Side chains at the interface of a minibinder and MxaK

A tryptophan on a helix, among arginines, lysines and a lone aspartate, marks the site considered here on the MxaK protein from Pseudomonadota. The binder is a helical minibinder of 86 residues. All structures and binding effects described here come from computation, and none has been measured in a laboratory.

Target sequence: MHVDRLVARFSEQRRTLLWLLTIACAVWFGYVADDFFRTERANSRIHQLLARRDFTINVRTATPQEILARVNESLRRDQIADAQSTLSLSAERLPPAIHAAALYNIANFRTLLAAEAVRKGDLDGAAALVNLAKTEYRLALKLDPANWDARYNIDVAMRIVRDLPQADNPDKESPDAPKKLWTDLPGIPKGLP

Starting binder sequence: SVEEYRRLERAAAELIEIVRRVLASDGEEARRILEEAKARGVPPLDDIVEKLEDQVNVPMEDPAARARYKDYLEGRVREILREARQ

The two are predicted to dock like this:
């Protein structure tokens, strides 16, 4: 009468033991991973502090062309905060054309991040990125009013936020990366800084 | 509905006319035209008013460049009409 219950109970105990082993392995892996990431984070933080100090010093003495190159390289590395810092530390010393180009490239990168945020469903993040991009495009236009690509790209950025409820319209142009980019960065594809 | 599409079509035609007038003008005249249109009420299509404000505040000096931008904005408005028909 209890044979089926005994077999089920034996199988449940084996399953429970397997789960306990799995949990133990997960705990051990979590412990090892935590130790590794704490060490890697500390090393990364030290490198960042040293690079940040050297970065600041170099920005104070860099030529305008070097500043633009640093901004563009930071964007290539997905380091928008470094790009902003480089520009903020140097903006008063930059010729208008270089200042406008740096702002334009940063805004383009934010627009690309906003499009990615929409694809990931982060609509609040997308809106915040678009607002920042619009501000940077407008500053770039004050410095270089003839920049057709900036006027086009600010429109693309506005559409990312405006068109969020219409994701299933196949005739709409994607609110992706700007379509016309001419930058100082060699080899950068269209639509990327 | 047909009536809603007709309202959108009239709104788009009005907006296209505003775009034409603003971008054919410069300086204070362009600003006056835009502010007059805003006082009457402007259809909220494709953020056109915001884009025109940007142009008025930071104008392209080249009339050919303004004409290209005019055509671009008109195209955007017509695209909205085309999408609404679907």
């Amino acid at each position: 009468m209890h044979v089926d219950r005994l077999v089920a109970r034996f199988s449940e105990q084996r399953r429970t033991l397997l789960w306990l082993l799995t949990i133990a392995c997960a705990v051990w892996f979590g412990y090892v991973a935590d130790d590794f990431f704490r060490t890697e984070r500390a090393n990364s933080r030290i490198h960042q502090l040293l690079a940040r100090r050297d970065f600041t010093i170099n920005v104070r003495t860099a030529t305008p062309q070097e500043i633009l190159a640093r901004v563009n390289e930071s964007l290539r590395r997905d380091q928008i905060a470094d790009a902003q810092s480089t520009l903020s530390l140097s903006a008063e010393r930059l010729p208008p054309a270089i200042h406008a180009a740096a702002l334009y490239n940063i805004a383009n990168f934010r627009t690309l991040l906003a499009a990615e945020a929409v694809r990931k469903g982060d609509l609040d993040g997308a809106a915040a990125l678009v607002n920042l991009a619009k501000t940077e495009y407008r500053l770039a236009l004050k410095l270089d009013p003839a920049n057709w690509d900036a006027r086009y790209n600010i429109d693309v950025a506005m559409r990312i936020v405006r068109d969020l409820p219409q994701a299933d319209n196949p005739d709409k142009e994607s609110p992706d990366a700007p379509k016309k980019l001419w930058t100082d960065l060699p080899g950068i594809p269209k639509g990327l800084p | 509905s047909v009536e809603e599409y007709r309202r959108l079509e009239r709104a788009a035609a009005e907006l296209i006319e505003i775009v034409r007038r603003v971008l054919a003008s410069d300086g204070e005249e362009a600003r006056r035209i835009l502010e007059e249109a805003k006082a009457r009420g402007v259809p909220p299509l494709d953020d056109i008013v915001e884009k025109l404000e940007d142009q008025v505040n930071v104008p392209m000096e080249d009339p050919a460049a303004r004409a290209r931008y005019k055509d671009y904005l008109e195209g955007r408005v017509r695209e909205i009409l085309r999408e609404a028909r679907q």

In the starting model, the binder meets the target with helix 3, helix 4 and the loop between them. Each trial makes one or two replacements in the parent sequence, meaning the best design so far, and is judged against it.

What does M60L do in the binder's loop? It ranks worse, and the parent sequence stays. M60 rests against target R151, whereas the leucine variant cannot be placed reliably on the target. A flexible, unbranched methionine may fit along the arginine more easily than a branched leucine.

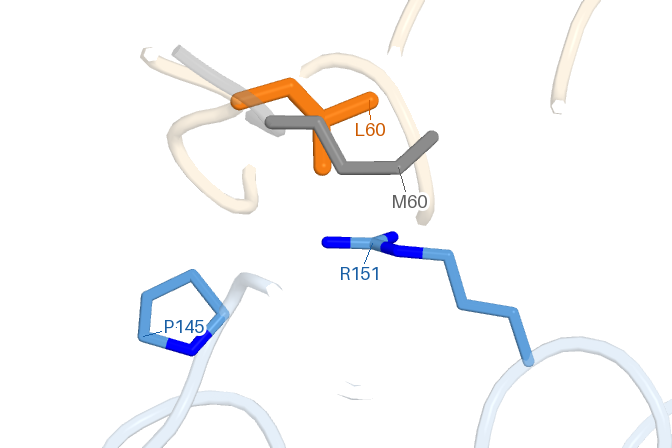
M60L laid onto the parent's pose near target P145 and R151, with the old side chain gray, the new one orange and target residues blue. The close-ups each come from a single predicted structure, whose polar contacts are dashed; some don't hold up in repeat predictions, and the text doesn't count them.

How do D54E in helix 3 and R68I in helix 4 fare together? Computed binding is about unchanged, and neither is kept. In the parent, binder D54 forms a salt bridge with target R138, and binder R68 lies against the target's tryptophan, W148. The variant sits differently, with E54 against W148 and I68 against target R138, L141 and K142. A similar rank in another pose does not show that the original interface tolerates either replacement.

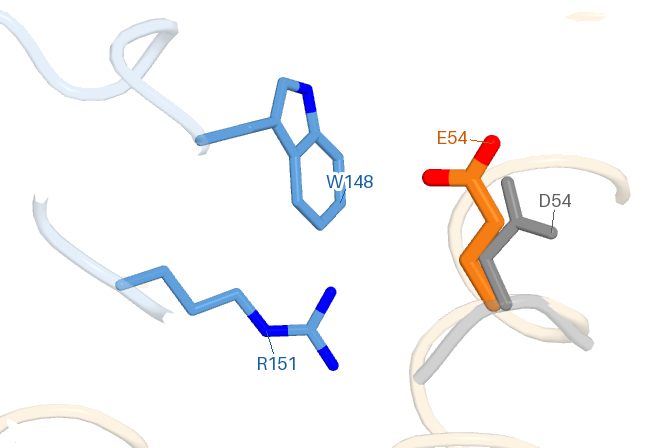
D54E with target W148 and R151, the old binder laid onto the new pose.

What follows from V58F in the loop? Computed binding goes up sharply, and this variant becomes the parent sequence. Valine touches target L141, K142 and P145, while phenylalanine touches R138, L141 and K142, and both make a backbone hydrogen bond to target R151. Binder Y69 also gains contact with R151. The broad ring probably covers more of the nonpolar surface formed by the leucine and the carbon stems of the arginine and lysine, which are charged only at their tips.

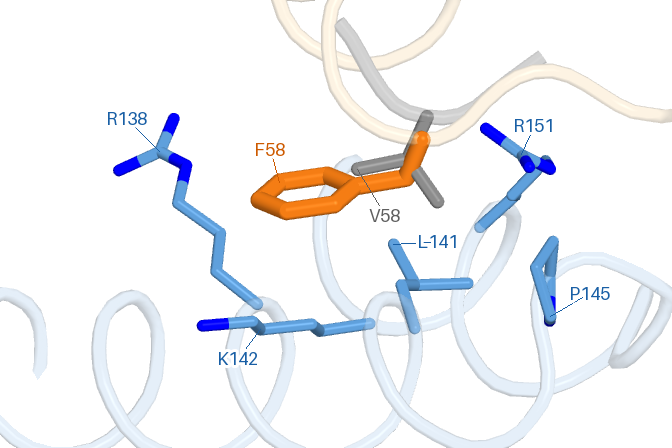
V58F with target R138, L141, K142, P145 and R151.

What happens when F58R in the loop is paired with Y69Q in helix 4? The pair is predicted to bind far worse and is dropped. No dependable pose emerges to compare with the parent, where F58 covers the patch around target L141 and Y69 meets target W148 and R151. Two aromatic rings are lost, and a positive charge would face target R138 and K142. Either replacement could be responsible.

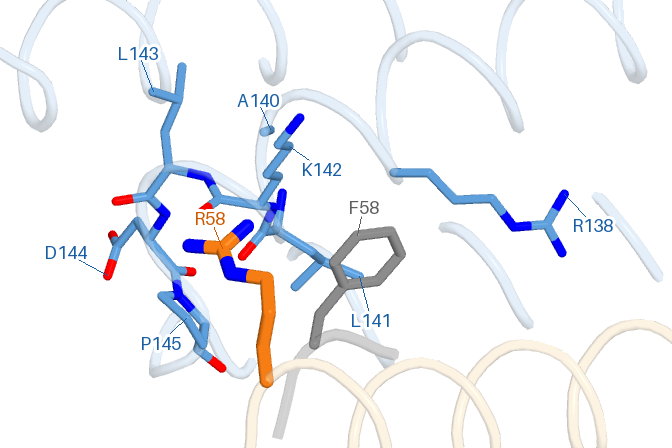
F58R laid onto the parent's pose, among target residues including R138, L141, K142 and P145.

How does the calculation treat P59V in the loop with Y72W in helix 4? It strongly disfavors them, so the parent sequence stands. Binder P59 only grazes target P145 and R151, but Y72 lies against target W148, Y152 and D155 and hydrogen bonds to that aspartate. The variant's placement is uncertain. Tryptophan is bulkier and lacks the tyrosine hydroxyl, and losing proline may loosen the loop, but these effects cannot be separated here.

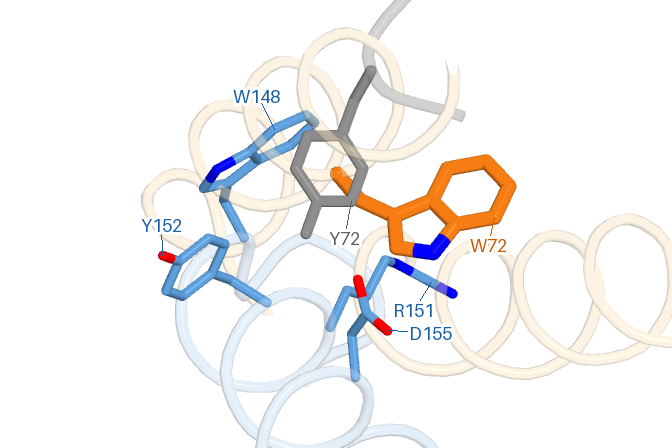
Y72W laid onto the parent's pose, with target W148, R151, Y152 and D155.

What does Y69I do on its own? It ranks far worse and is set aside. The binder's tyrosine contacts target W148 and R151, and with isoleucine the model finds no convincing arrangement. This single replacement shows that position 69 matters, probably because a long, flat ring reaches both partners where a short, branched side chain cannot. That reading also fits the result for the pair containing Y69Q.

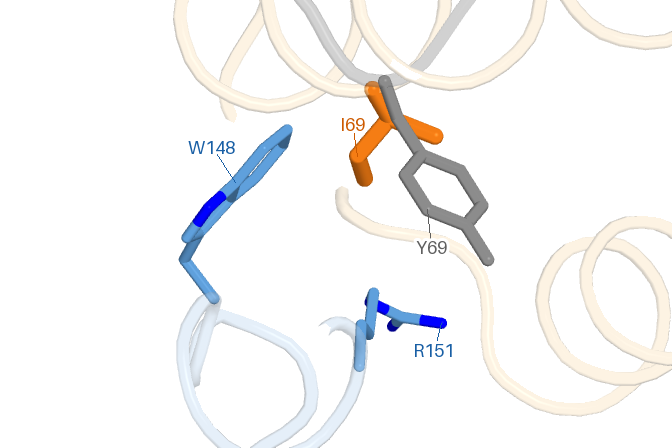
Y69I laid onto the parent's pose beside target W148 and R151.

And R68I, without its earlier companion? Computed binding goes down steeply, and R68 stays. The binder's arginine lies against target W148, while the isoleucine variant has no trustworthy pose. Arginine can lay its long chain and flat, charged end along an aromatic ring, which isoleucine presumably cannot match. The earlier neutral result with R68I involved a second replacement, another parent and a different pose.

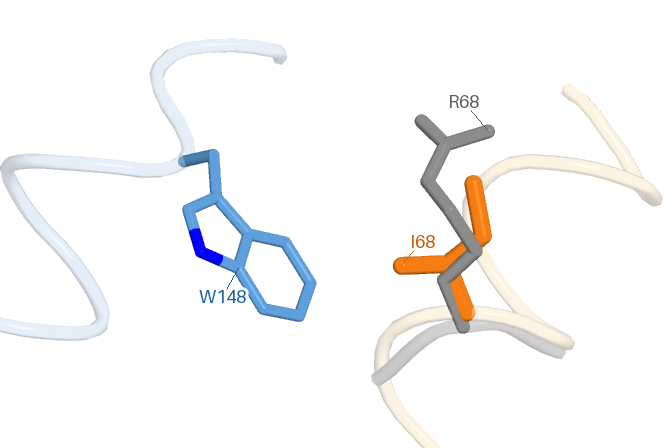
R68I laid onto the parent's pose beside target W148.

What comes of A65D in helix 4? The variant is predicted to bind better and becomes the parent sequence. Alanine only brushes target W148, and aspartate makes similarly faint contact with A146 and W148. Farther away, binder D47 gains contact with target M158 and R162, and binder R76 with target D155, while binder K51 loses contact with M158. Two like-charge approaches also disappear, binder D46 to target D155 and binder R76 to target R162. The local contacts do not explain the gain, which may reflect a small resettling of the interface or added negative charge near a positive site.

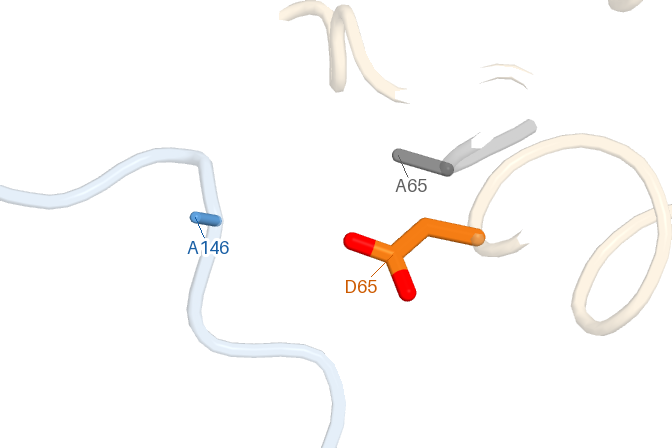
A65D beside target A146.

Where does M60Q in the loop with R76W in helix 4 rank? It ranks far worse, and neither replacement is carried forward. Binder M60 now touches target W148 and R151, but glutamine keeps only R151. W76 still lies against target D155 and R159 and removes a like-charge approach to R159, yet it gives up the salt bridge to D155. Elsewhere, binder Y72 loses contact with W148, and binder Q55 gains a hydrogen bond to R151. The missing salt bridge and the thinner cover over W148 are both plausible causes.

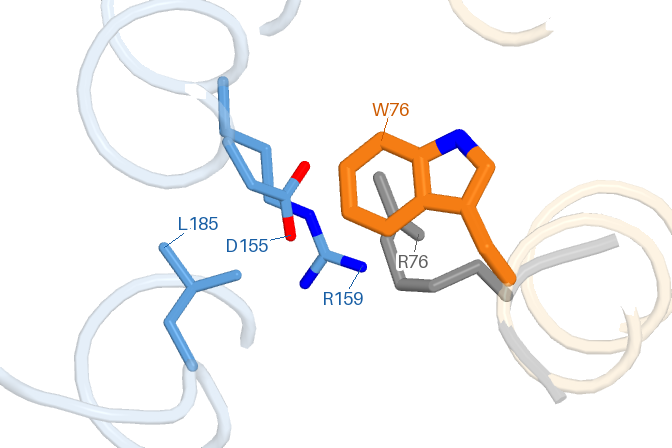
R76W with target D155, R159 and L185, the old binder laid onto the new pose.

What is the effect of D54N in helix 3? It is predicted to be severely damaging, so D54 remains. The binder's aspartate rests against target R138 and forms a salt bridge with it, whereas the asparagine variant cannot be positioned with confidence. Because the two side chains are almost the same size and shape, the lost negative charge is the likely cause.

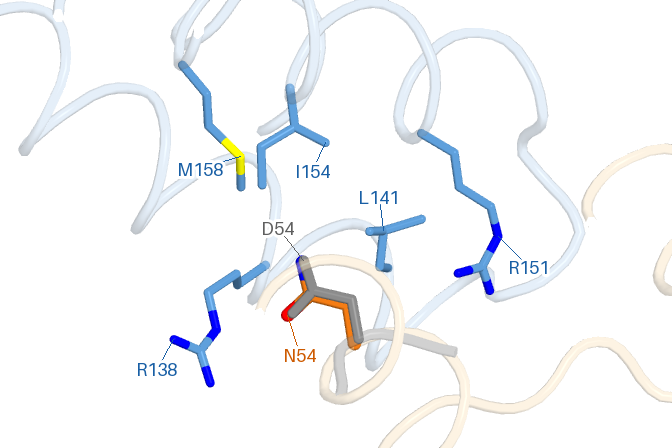
D54N with target R138, L141, R151, I154 and M158.

How does the neighboring replacement, Q55R, fare? It is strongly disfavored by the calculation and is not kept. Both side chains make only glancing contact with target R151, but binder D54 loses its close packing with target R138, as does binder R76 with target D155. A longer, positive side chain next to R151 may disturb the surrounding fit, so a position with little contact is not necessarily free to vary.

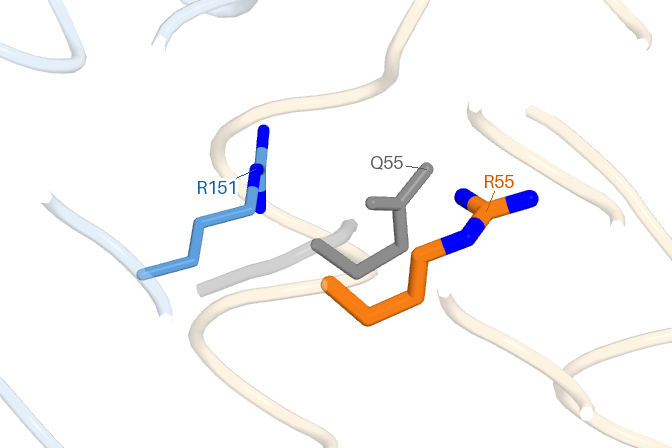
Q55R beside target R151.

What about D47S, earlier in helix 3? Computed binding goes down, and the parent sequence is retained. Binder D47 touches target M158 and R162 and forms a salt bridge with the latter, while serine holds no lasting contact. The pose shifts, and the two like-charge approaches that vanished with A65D return. This suggests that the aspartate helps hold this end of the helix in register.

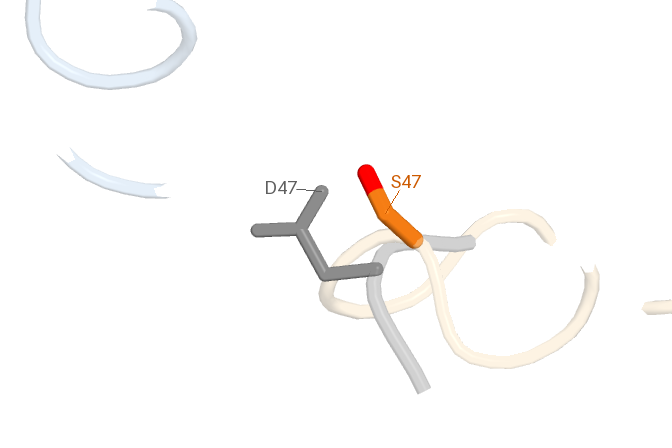
D47S with the old binder laid onto the new pose and no target residue near enough to be drawn.

What do V2E in helix 1 and K51L in helix 3 do together? They are favored by the calculation, and both enter the parent sequence. Binder position 2 has no stable contact with the target before or after. K51 touches target D155 and forms a salt bridge with it, while leucine gives up that bridge and lies against I154, D155 and M158. Better nonpolar packing is a plausible explanation, although neither replacement is tried alone and the added negative charge of E2 could contribute.

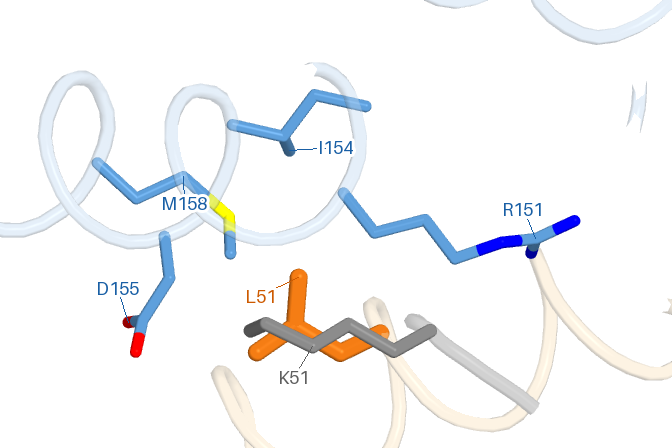
K51L with target R151, I154, D155 and M158.

What results from combining F58D with R76W? The variant is predicted to bind far worse and is discarded. It has no reliable pose, so the parent's contacts are the only guide. Aspartate might seem suited to target R138 and K142, but it cannot supply the broad nonpolar face that F58 lays over them and L141. R76W again removes the charge that pairs with target D155. Since R76W appears only in pairs, its own share is unknown.

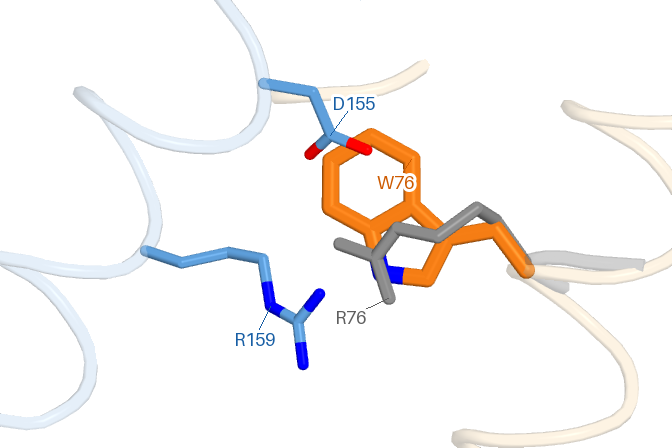
R76W laid onto the parent's pose beside target D155 and R159.

How do D47Q in helix 3 and P59L in the loop compare with the parent? Together they rank far worse and are not adopted. In the parent, D47 meets target M158 and R162, and P59 skims target P145 and R151, but the variant settles into no clear arrangement. Neutral glutamine cannot keep the salt bridge to R162, which fits the result for D47S, and the loss of proline may also alter the loop.

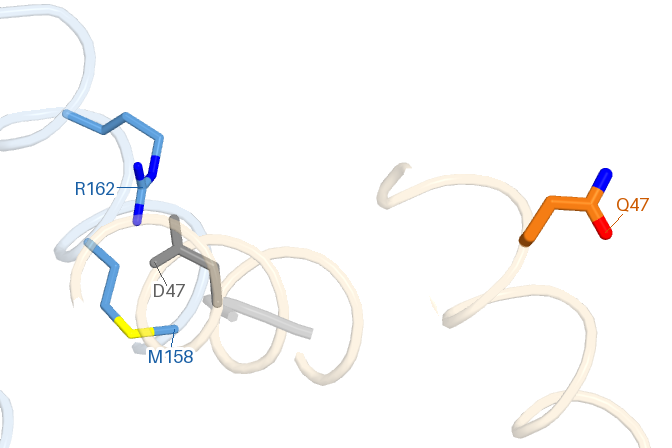
D47Q laid onto the parent's pose beside target M158 and R162.

The best design of the series carries V2E, K51L, V58F and A65D. It is predicted to bind far better than the start, and its interface is modelled with confidence.

Final binder sequence: SEEEYRRLERAAAELIEIVRRVLASDGEEARRILEEAKARGVPPLDDIVELLEDQVNFPMEDPADRARYKDYLEGRVREILREARQ

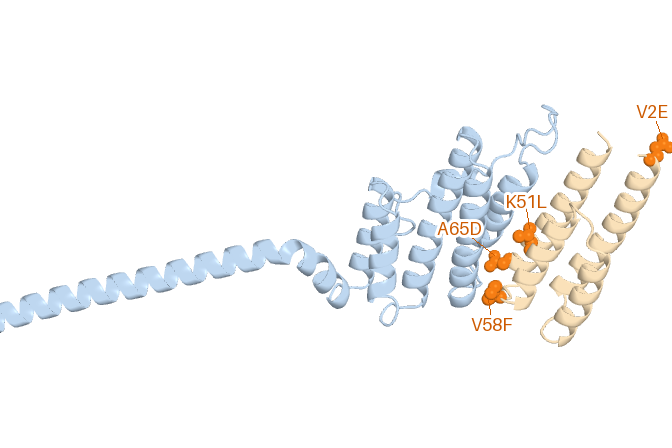
The whole final complex, with the target pale blue, the binder pale orange and side chains that differ from the start as orange spheres.

Against this target, the predictions favor acidic side chains facing the site's positive residues. In the final model, binder D46 and D47 pair with target R162, E50 with K134 and R138, D54 with R138, and E79 with R159. Single replacements support the charges at 47 and 54, and aspartate is also favored over alanine at 65 despite little direct contact.

The predictions also favor covering the site's nonpolar surfaces. That means phenylalanine at binder position 58 over target R138, L141 and K142, and arginine at 68 and tyrosine at 69 against target W148, with methionine at 60 beside target R151. Paired replacements lend less direct support to leucine at binder position 51 against target I154 and M158, tyrosine at 72 and arginine at 76 engaging target D155, and proline at 59 in the loop. The calculation disfavors neutralizing binder positions 47 or 54, placing arginine at 55, and putting branched aliphatic side chains at 60, 68 or 69 as single replacements, and it disfavors both pairs that put a charge at 58.